The target was a bacterial NUDIX domain-containing protein.

Target sequence: MAISDYLKDLRSKVGHQLLHIPSVAAIVRDEKNRILLQKTSEDVWSLPAGAIELGETPAQAVIREVWEETNLIVRPRRVAGVFGGENGFHFKYKNGDAVEYVVILFECETVGGELGGRNDETFELEYFPPEKMPKLPINYPHELFLHSADKTYFEWNEKWLEELK

Starting minibinder: GVKVSFPPSPALQIEIEKLEKILNKAQAAERDSKKYEKYRKKLRKRAKKVAKEFGVSVNLVRQHDGRLVLVMRRLLR

Backbone model:
Amino acid sequence: MAISDYLKDLRSKVGHQLLHIPSVAAIVRDEKNRILLQKTSEDVWSLPAGAIELGETPAQAVIREVWEETNLIVRPRRVAGVFGGENGFHFKYKNGDAVEYVVILFECETVGGELGGRNDETFELEYFPPEKMPKLPINYPHELFLHSADKTYFEWNEKWLEELK
Amino acid sequence: GVKVSFPPSPALQIEIEKLEKILNKAQAAERDSKKYEKYRKKLRKRAKKVAKEFGVSVNLVRQHDGRLVLVMRRLLR
């Protein structure tokens, strides 16, 4: 996915320094509880995902990203989890750009479209059973893929409260 | 096979046939074998050339039954 004009402009002013990027990702399941993944030009399997553009709500962003990458039309049903922080969400790209993502992960329902991406960034698309998923760049808790849950996941450690004393 | 969402020109049809031959070789290989990876990479390389020349997207989709399909669409403008 090409970066937005906003991010291009920001990079022209700040160079490669670390940027905090709000983003979304989608869990798209088929009727057999298999998870849709894409394999990008970097030859890595990942969820459909991308940055939230200026003026979008996160729900609007996830609908757009899934459509662009997979041609599926989805309805976001719930927030499966929110993610961020240095461990697992901090990346440095080949061009030297550093990013740290905040990811809002949505559970999505397919309501239309026919699989096959609409841009030249994604080459492969496939649904995987959760137990056969390849390793993803972001290490989401595997339980999120096993079944749909009613609760929103967030990382928590009780010791974080103790550090404030 | 190759699924095309628009009527291809004669020039594009020739390229579709070439892509389909490579696709069939990838389909015949055991998934994730060295032979499969050889043809998957060849397919990706030729698909990228076709995409650039004809202004289309070309995506490899594995169906639930294991069949491989190339899906070709016009790029968004």

All structures were predicted, and every binding outcome was computed from them rather than measured.

The first mutant, R40Y+R44Y+S57I+R73Q, was compared with the starting design, which was the reference until a mutant surpassed it. Binder Arg40 and Arg44 had formed salt bridges with target Asp43, and Arg40 also with Glu124. Ser57 had hydrogen-bonded to the target backbone at Gly117, and Arg73 at Glu114 and Gly116. Computed binding went down sharply. Both tyrosines lay against target Phe123, Ile57 spread over target Arg118 to Asp120, and Gln73 bonded to the target backbone at Gly116 and Gly117. Lost charge pairing and added bulk at position 57 were both plausible causes.

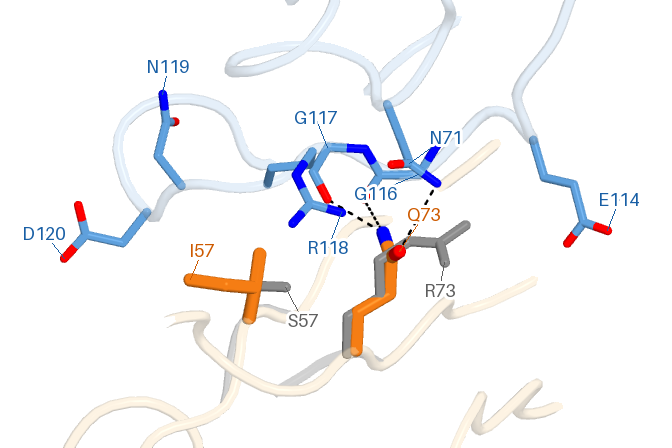
R73Q and S57I near target Glu114 and Gly116 to Asp120, with old side chains in gray, new ones in orange and target residues in blue. Dashes in these pictures mark polar contacts in a single prediction; the description keeps to bonds found in a majority of the models.

In R31K+Y36F+L75R+L76Y, the replaced Arg31 had paired with target Glu126, and Tyr36 had grazed target Glu124. The binder's terminal loop had met target Asn119 through Leu75, and target Trp67 and Arg118 through Leu76. Computed binding stayed about level, and the reference was kept. Lys31 and Phe36 made no lasting contact, whereas Arg75 formed a salt bridge with target Asp120 and Tyr76 added target Glu68 and a backbone hydrogen bond to Arg118. Gains and losses may have cancelled.

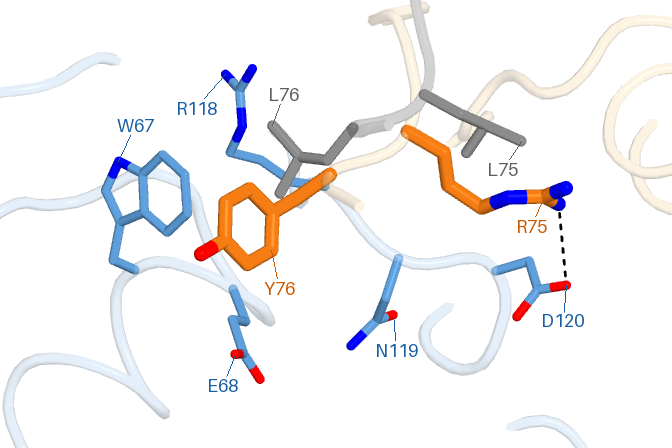
L76Y and L75R beside target Trp67, Glu68 and Arg118 to Asp120.

K3N+Y36H+V58T+V71Q replaced Lys3, which had paired with target Glu114, and Val71, which had rested on target Gly116, along with two residues in only marginal contact. Computed binding went far down. The mutant could not be placed reliably on the target, so contacts offered no explanation. Polar replacements for two strand valines may have unsettled the binder's sheet.

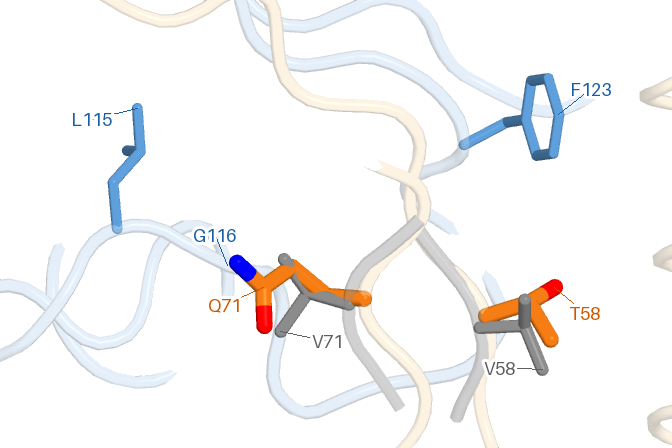
V71Q and V58T with target Leu115, Gly116 and Phe123.

S5H altered a loop serine that had no consistent contact with the target. Computed binding went up, and this mutant became the reference. His5 only brushed target Glu114. The larger side chain may have extended the edge of the interface, but so light a contact did not clearly explain the gain.

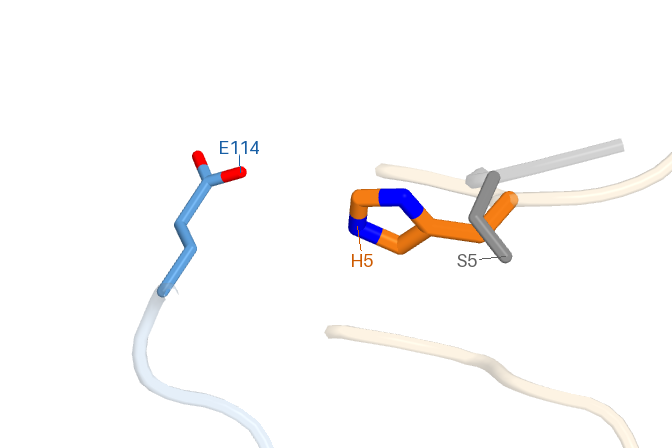
S5H beside target Glu114.

R44K changed an arginine of the second helix that, in the new reference, hydrogen-bonded to the backbone of target Ser41 and leaned on Phe123. There was little change in computed binding, and the substitution was not kept. Lys44 preserved both interactions and added a salt bridge with target Asp43, while binder Asn59 and Leu76 lost some packing. The two flexible, positive side chains appeared largely interchangeable here.

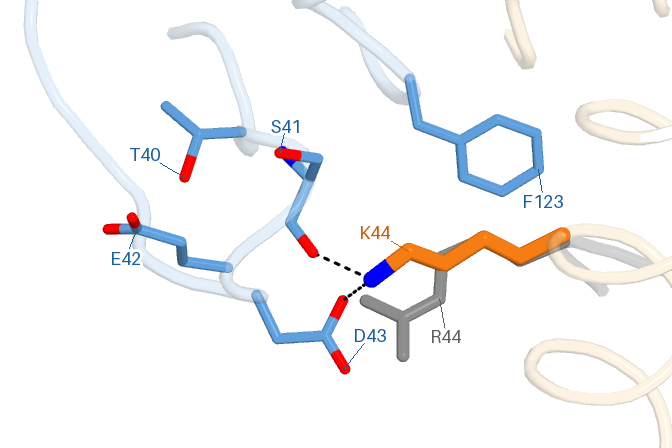
R44K with target Ser41, Asp43 and Phe123.

S57Y replaced a serine of the second strand that had bonded to the backbone of target Gly117 and touched Arg118. This substitution sent computed binding down. Tyr57 bonded instead to the backbone of target Arg118 and reached Asn119, while binder Arg73, Leu75 and Leu76 lost contacts with target Gly116, Asn119 and Trp67, respectively. The large ring probably crowded the target loop and displaced its other partners.

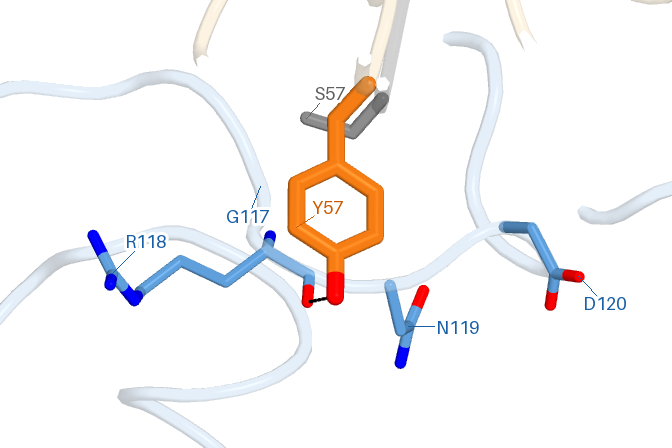
S57Y against target Gly117 to Asp120.

R44H again replaced the arginine that contacted target Ser41 and Phe123. Computed binding held about steady, leaving the reference in place. His44 stayed against Phe123 but lost the hydrogen bond, suggesting that neither that bond nor a full positive charge was essential at this position.

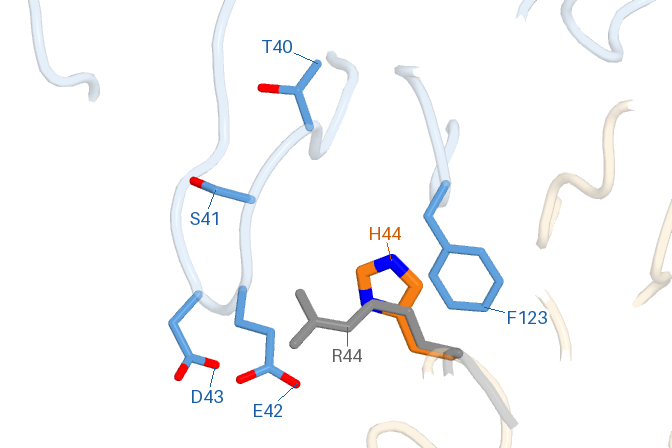
R44H with target Ser41, Asp43 and Phe123.

R44K+S57A+N59T+D65S revisited Arg44, beside target Ser41 and Phe123, and Ser57, beside target Gly117 and Arg118. Binder Asn59 had bonded to the target backbone at Gly117 and Thr122, while Asp65 had no regular partner. Computed binding went up, and all four substitutions entered the reference. Thr59 kept the Gly117 bond, lost the one to Thr122 and gained packing against target Glu124 and Leu125. Ala57 still touched target Arg118 without the serine's hydrogen bond, Lys44 paired with target Asp43, and Ser65 remained free. Threonine suits strands and may have seated this one better, but its share was not isolated; R44K alone had been neutral.

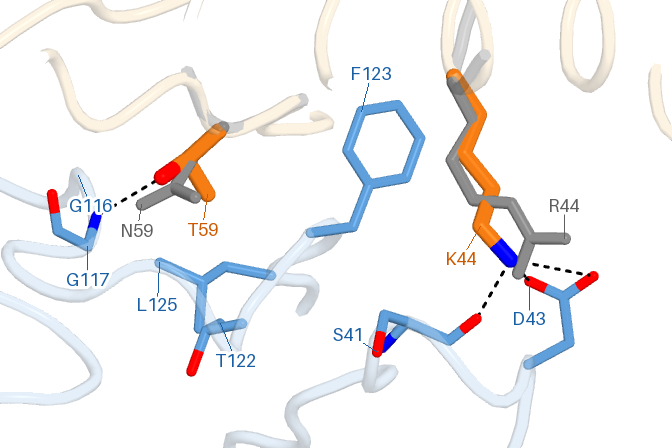
N59T and R44K with target Ser41, Asp43, Gly117, Phe123 and Leu125.

K3P+T59Y+L60Q+L75Y replaced Lys3, the partner of target Glu114; Thr59, bonded to target Gly117; and Leu75, against target Asn119 and Asp120. Binder Leu60 had made backbone hydrogen bonds with target Phe123 and Leu125 and nestled against Phe123 and Glu124. Computed binding went down steeply, and no dependable bound arrangement emerged. Proline in a strand, bulk at position 59 or a polar group beside the target's phenylalanine could each have been responsible.

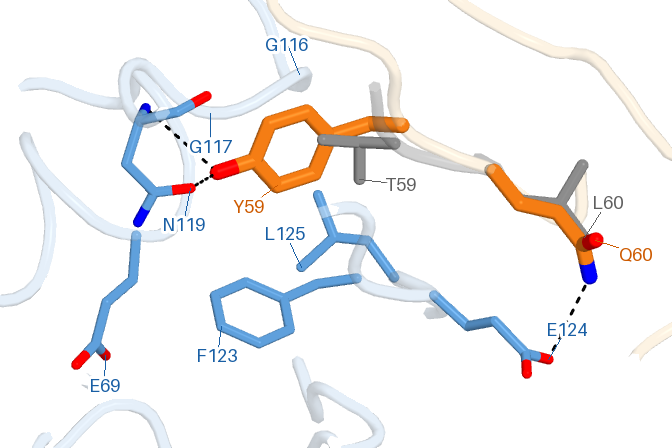
T59Y and L60Q near target Gly116, Gly117 and Phe123 to Leu125.

K3R exchanged the lysine paired with target Glu114 for another basic residue. Computed binding was essentially unchanged, and Lys3 was retained. Arg3 made the same salt bridge, so either positive side chain seemed adequate.

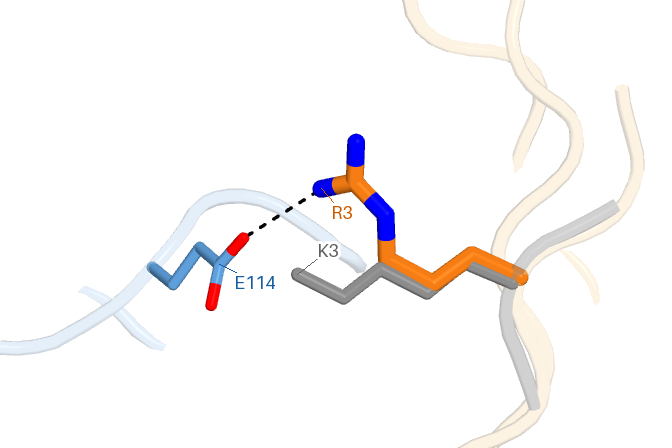
K3R beside target Glu114.

K3R+R40S+A57L+L76E combined that exchange with three others. Arg40 had formed salt bridges with target Asp43 and Glu124, Ala57 had touched target Arg118, and Leu76 had lain against target Trp67, Glu68 and Arg118. Computed binding went down by a wide margin. Arg3 kept its partner, but Ser40 lost both salt bridges and Leu57 extended to target Asn119 and Asp120. Glu76 traded its packing and a backbone hydrogen bond for a salt bridge with Arg118. Since K3R alone was neutral, the loss probably arose among the other three substitutions.

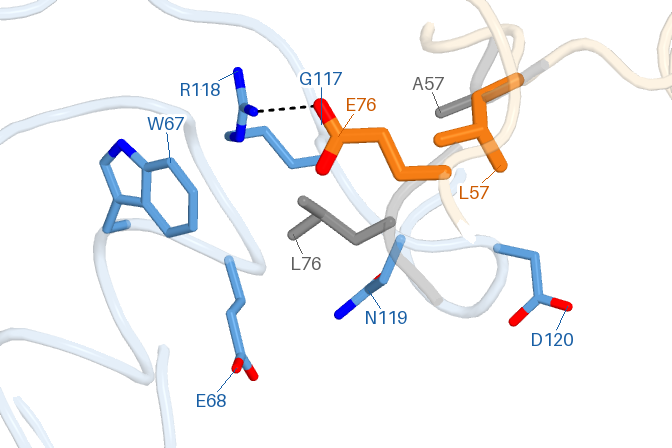
A57L and L76E with target Trp67, Glu68 and Gly117 to Asp120.

A51Q lengthened a residue of the second helix that had made no stable target contact. With it, computed binding went up, and the mutant became the reference. Gln51 lay against target Asp120 and hydrogen-bonded to its backbone, while binder Ala57 gained contact with target Asn119. The longer polar side chain apparently spanned a gap that alanine could not, adding a hold on the target loop without displacing others.

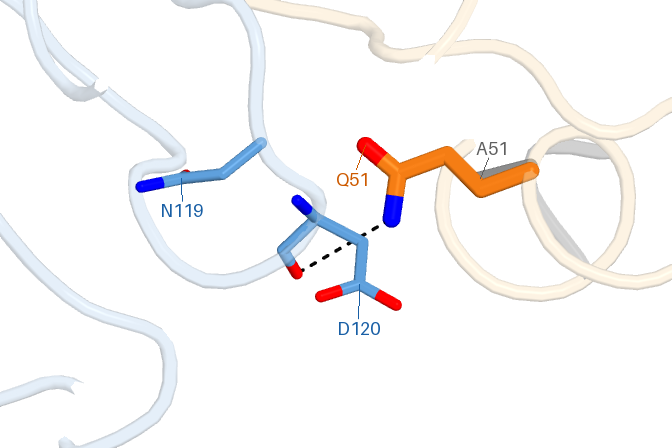
A51Q beside target Asn119 and Asp120.

H64G removed a loop side chain that had touched and hydrogen-bonded to target Arg34. Computed binding scarcely moved, and His64 stayed in the reference. Gly64 made only glancing contact with Arg34, implying that the histidine's interactions contributed little.

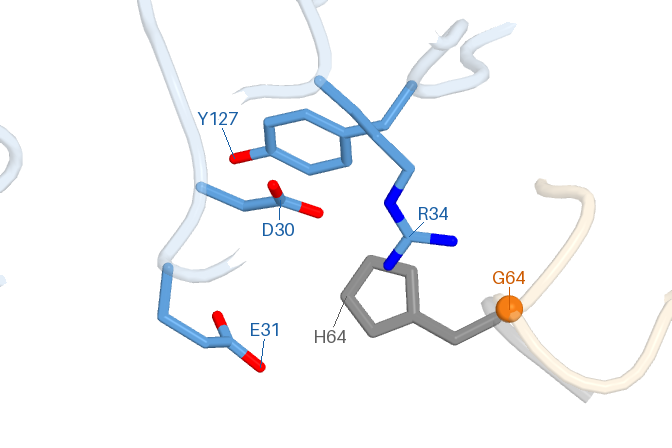
H64G near target Asp30, Arg34 and Tyr127.

V58I enlarged a strand valine that had skimmed target Thr122 and Phe123. Computed binding remained about the same, so the reference stood. Ile58 was equally peripheral, which may explain the tolerance, although binder Gln51 lost its bond to target Asp120 and Val61 its contact with target Leu125.

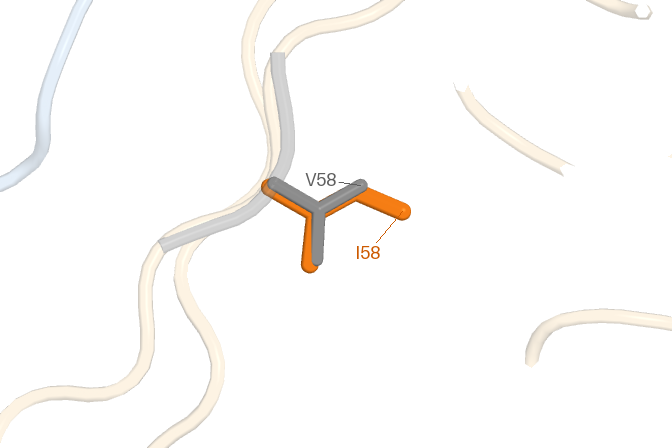
V58I, with no target residue near enough to be drawn.

H5K replaced the histidine that had lightly touched target Glu114. No appreciable shift in computed binding followed, and His5 was kept. Lys5 formed a salt bridge with Glu114, which perhaps added little because binder Lys3 already paired with that glutamate.

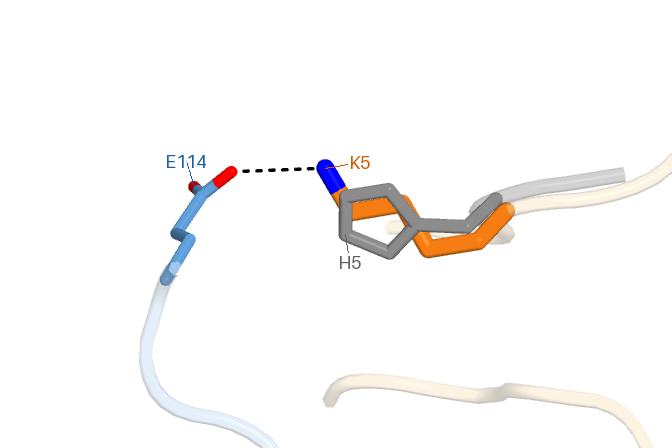
H5K beside target Glu114.

L75I changed the branching of a loop residue lying against target Asn119 and Asp120. Computed binding was comparable to that of the reference, which was retained. Ile75 kept only the Asp120 contact, and binder Val61 lost touch with target Leu125. Exact shape seemed unimportant at position 75.

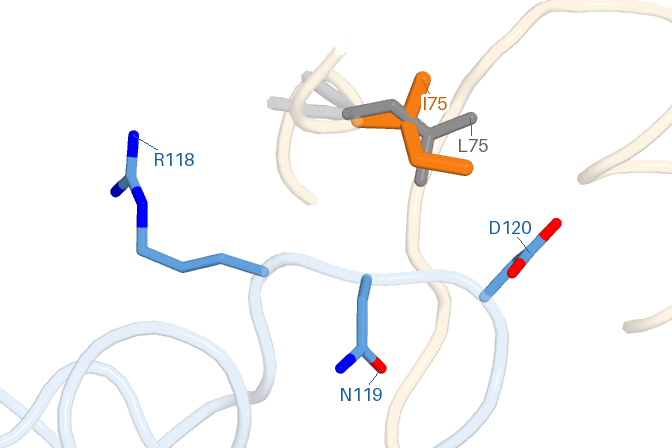
L75I with target Arg118, Asn119 and Asp120.

R31K+K45E+H64I+L76P replaced Arg31, paired with target Glu126; Lys45, which had no steady partner; and His64, bonded to target Arg34. Leu76 had contacted target Trp67, Glu68 and Arg118 and shared a backbone hydrogen bond with Arg118. Computed binding went down markedly. Lys31 and Glu45 stayed clear of the target, Ile64 rested on Arg34, and Pro76 only grazed Arg118. Proline lacks a backbone NH and leucine's reach, and changes at positions 31 and 64 had been tolerated, so L76P was a likely contributor. The charge reversal at position 45 could not be excluded.

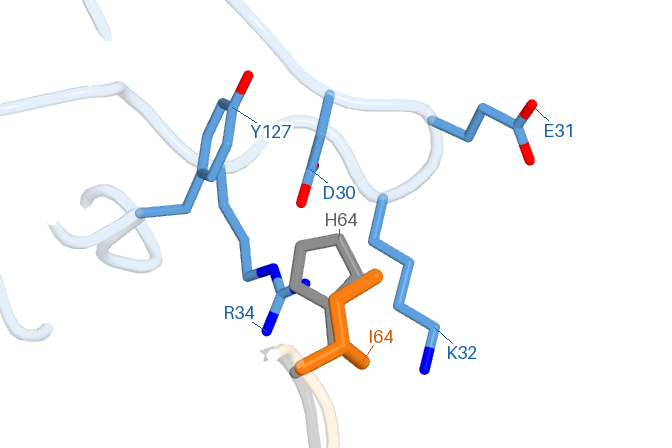
H64I near target Asp30, Arg34 and Tyr127.

The best design overall carried S5H+R44K+A51Q+S57A+N59T+D65S, and its computed binding was far above that of the start.

Final sequence: GVKVHFPPSPALQIEIEKLEKILNKAQAAERDSKKYEKYRKKLKKRAKKVQKEFGVAVTLVRQHSGRLVLVMRRLLR

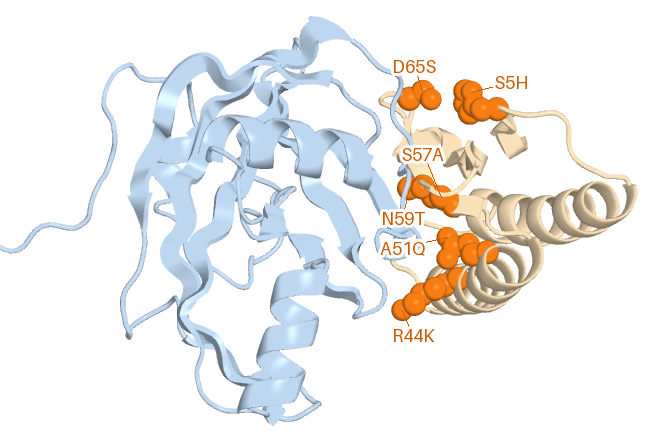
The final complex, with the target in pale blue, the binder in pale orange and side chains that differ from the start as orange spheres.

The predictions favored a binder strand that paired with the backbone of target Phe123 and Leu125 through Leu60 and Arg62, with hydrophobic Leu43, Leu60 and Val61 covering those two target residues. Along the target loop from Gly116 to Asp120, they favored a small residue at position 57, a glutamine reaching from position 51 and, as part of a combined change, threonine at position 59. Leucine or tyrosine suited position 76, beside target Trp67. Basic binder residues at positions 3, 40 and 62 complemented target Glu114, Asp43, Glu124 and Glu126, and histidine or lysine served at position 5. Binder positions 31, 44, 58, 64 and 75 each accepted some variation.

The clearest thing to avoid was bulk at position 57. Computed binding also went down in mutants that lost Arg40, put proline at position 3, made Leu60 or Val71 polar, or placed glutamate or proline at position 76, although those changes were tested only in combinations.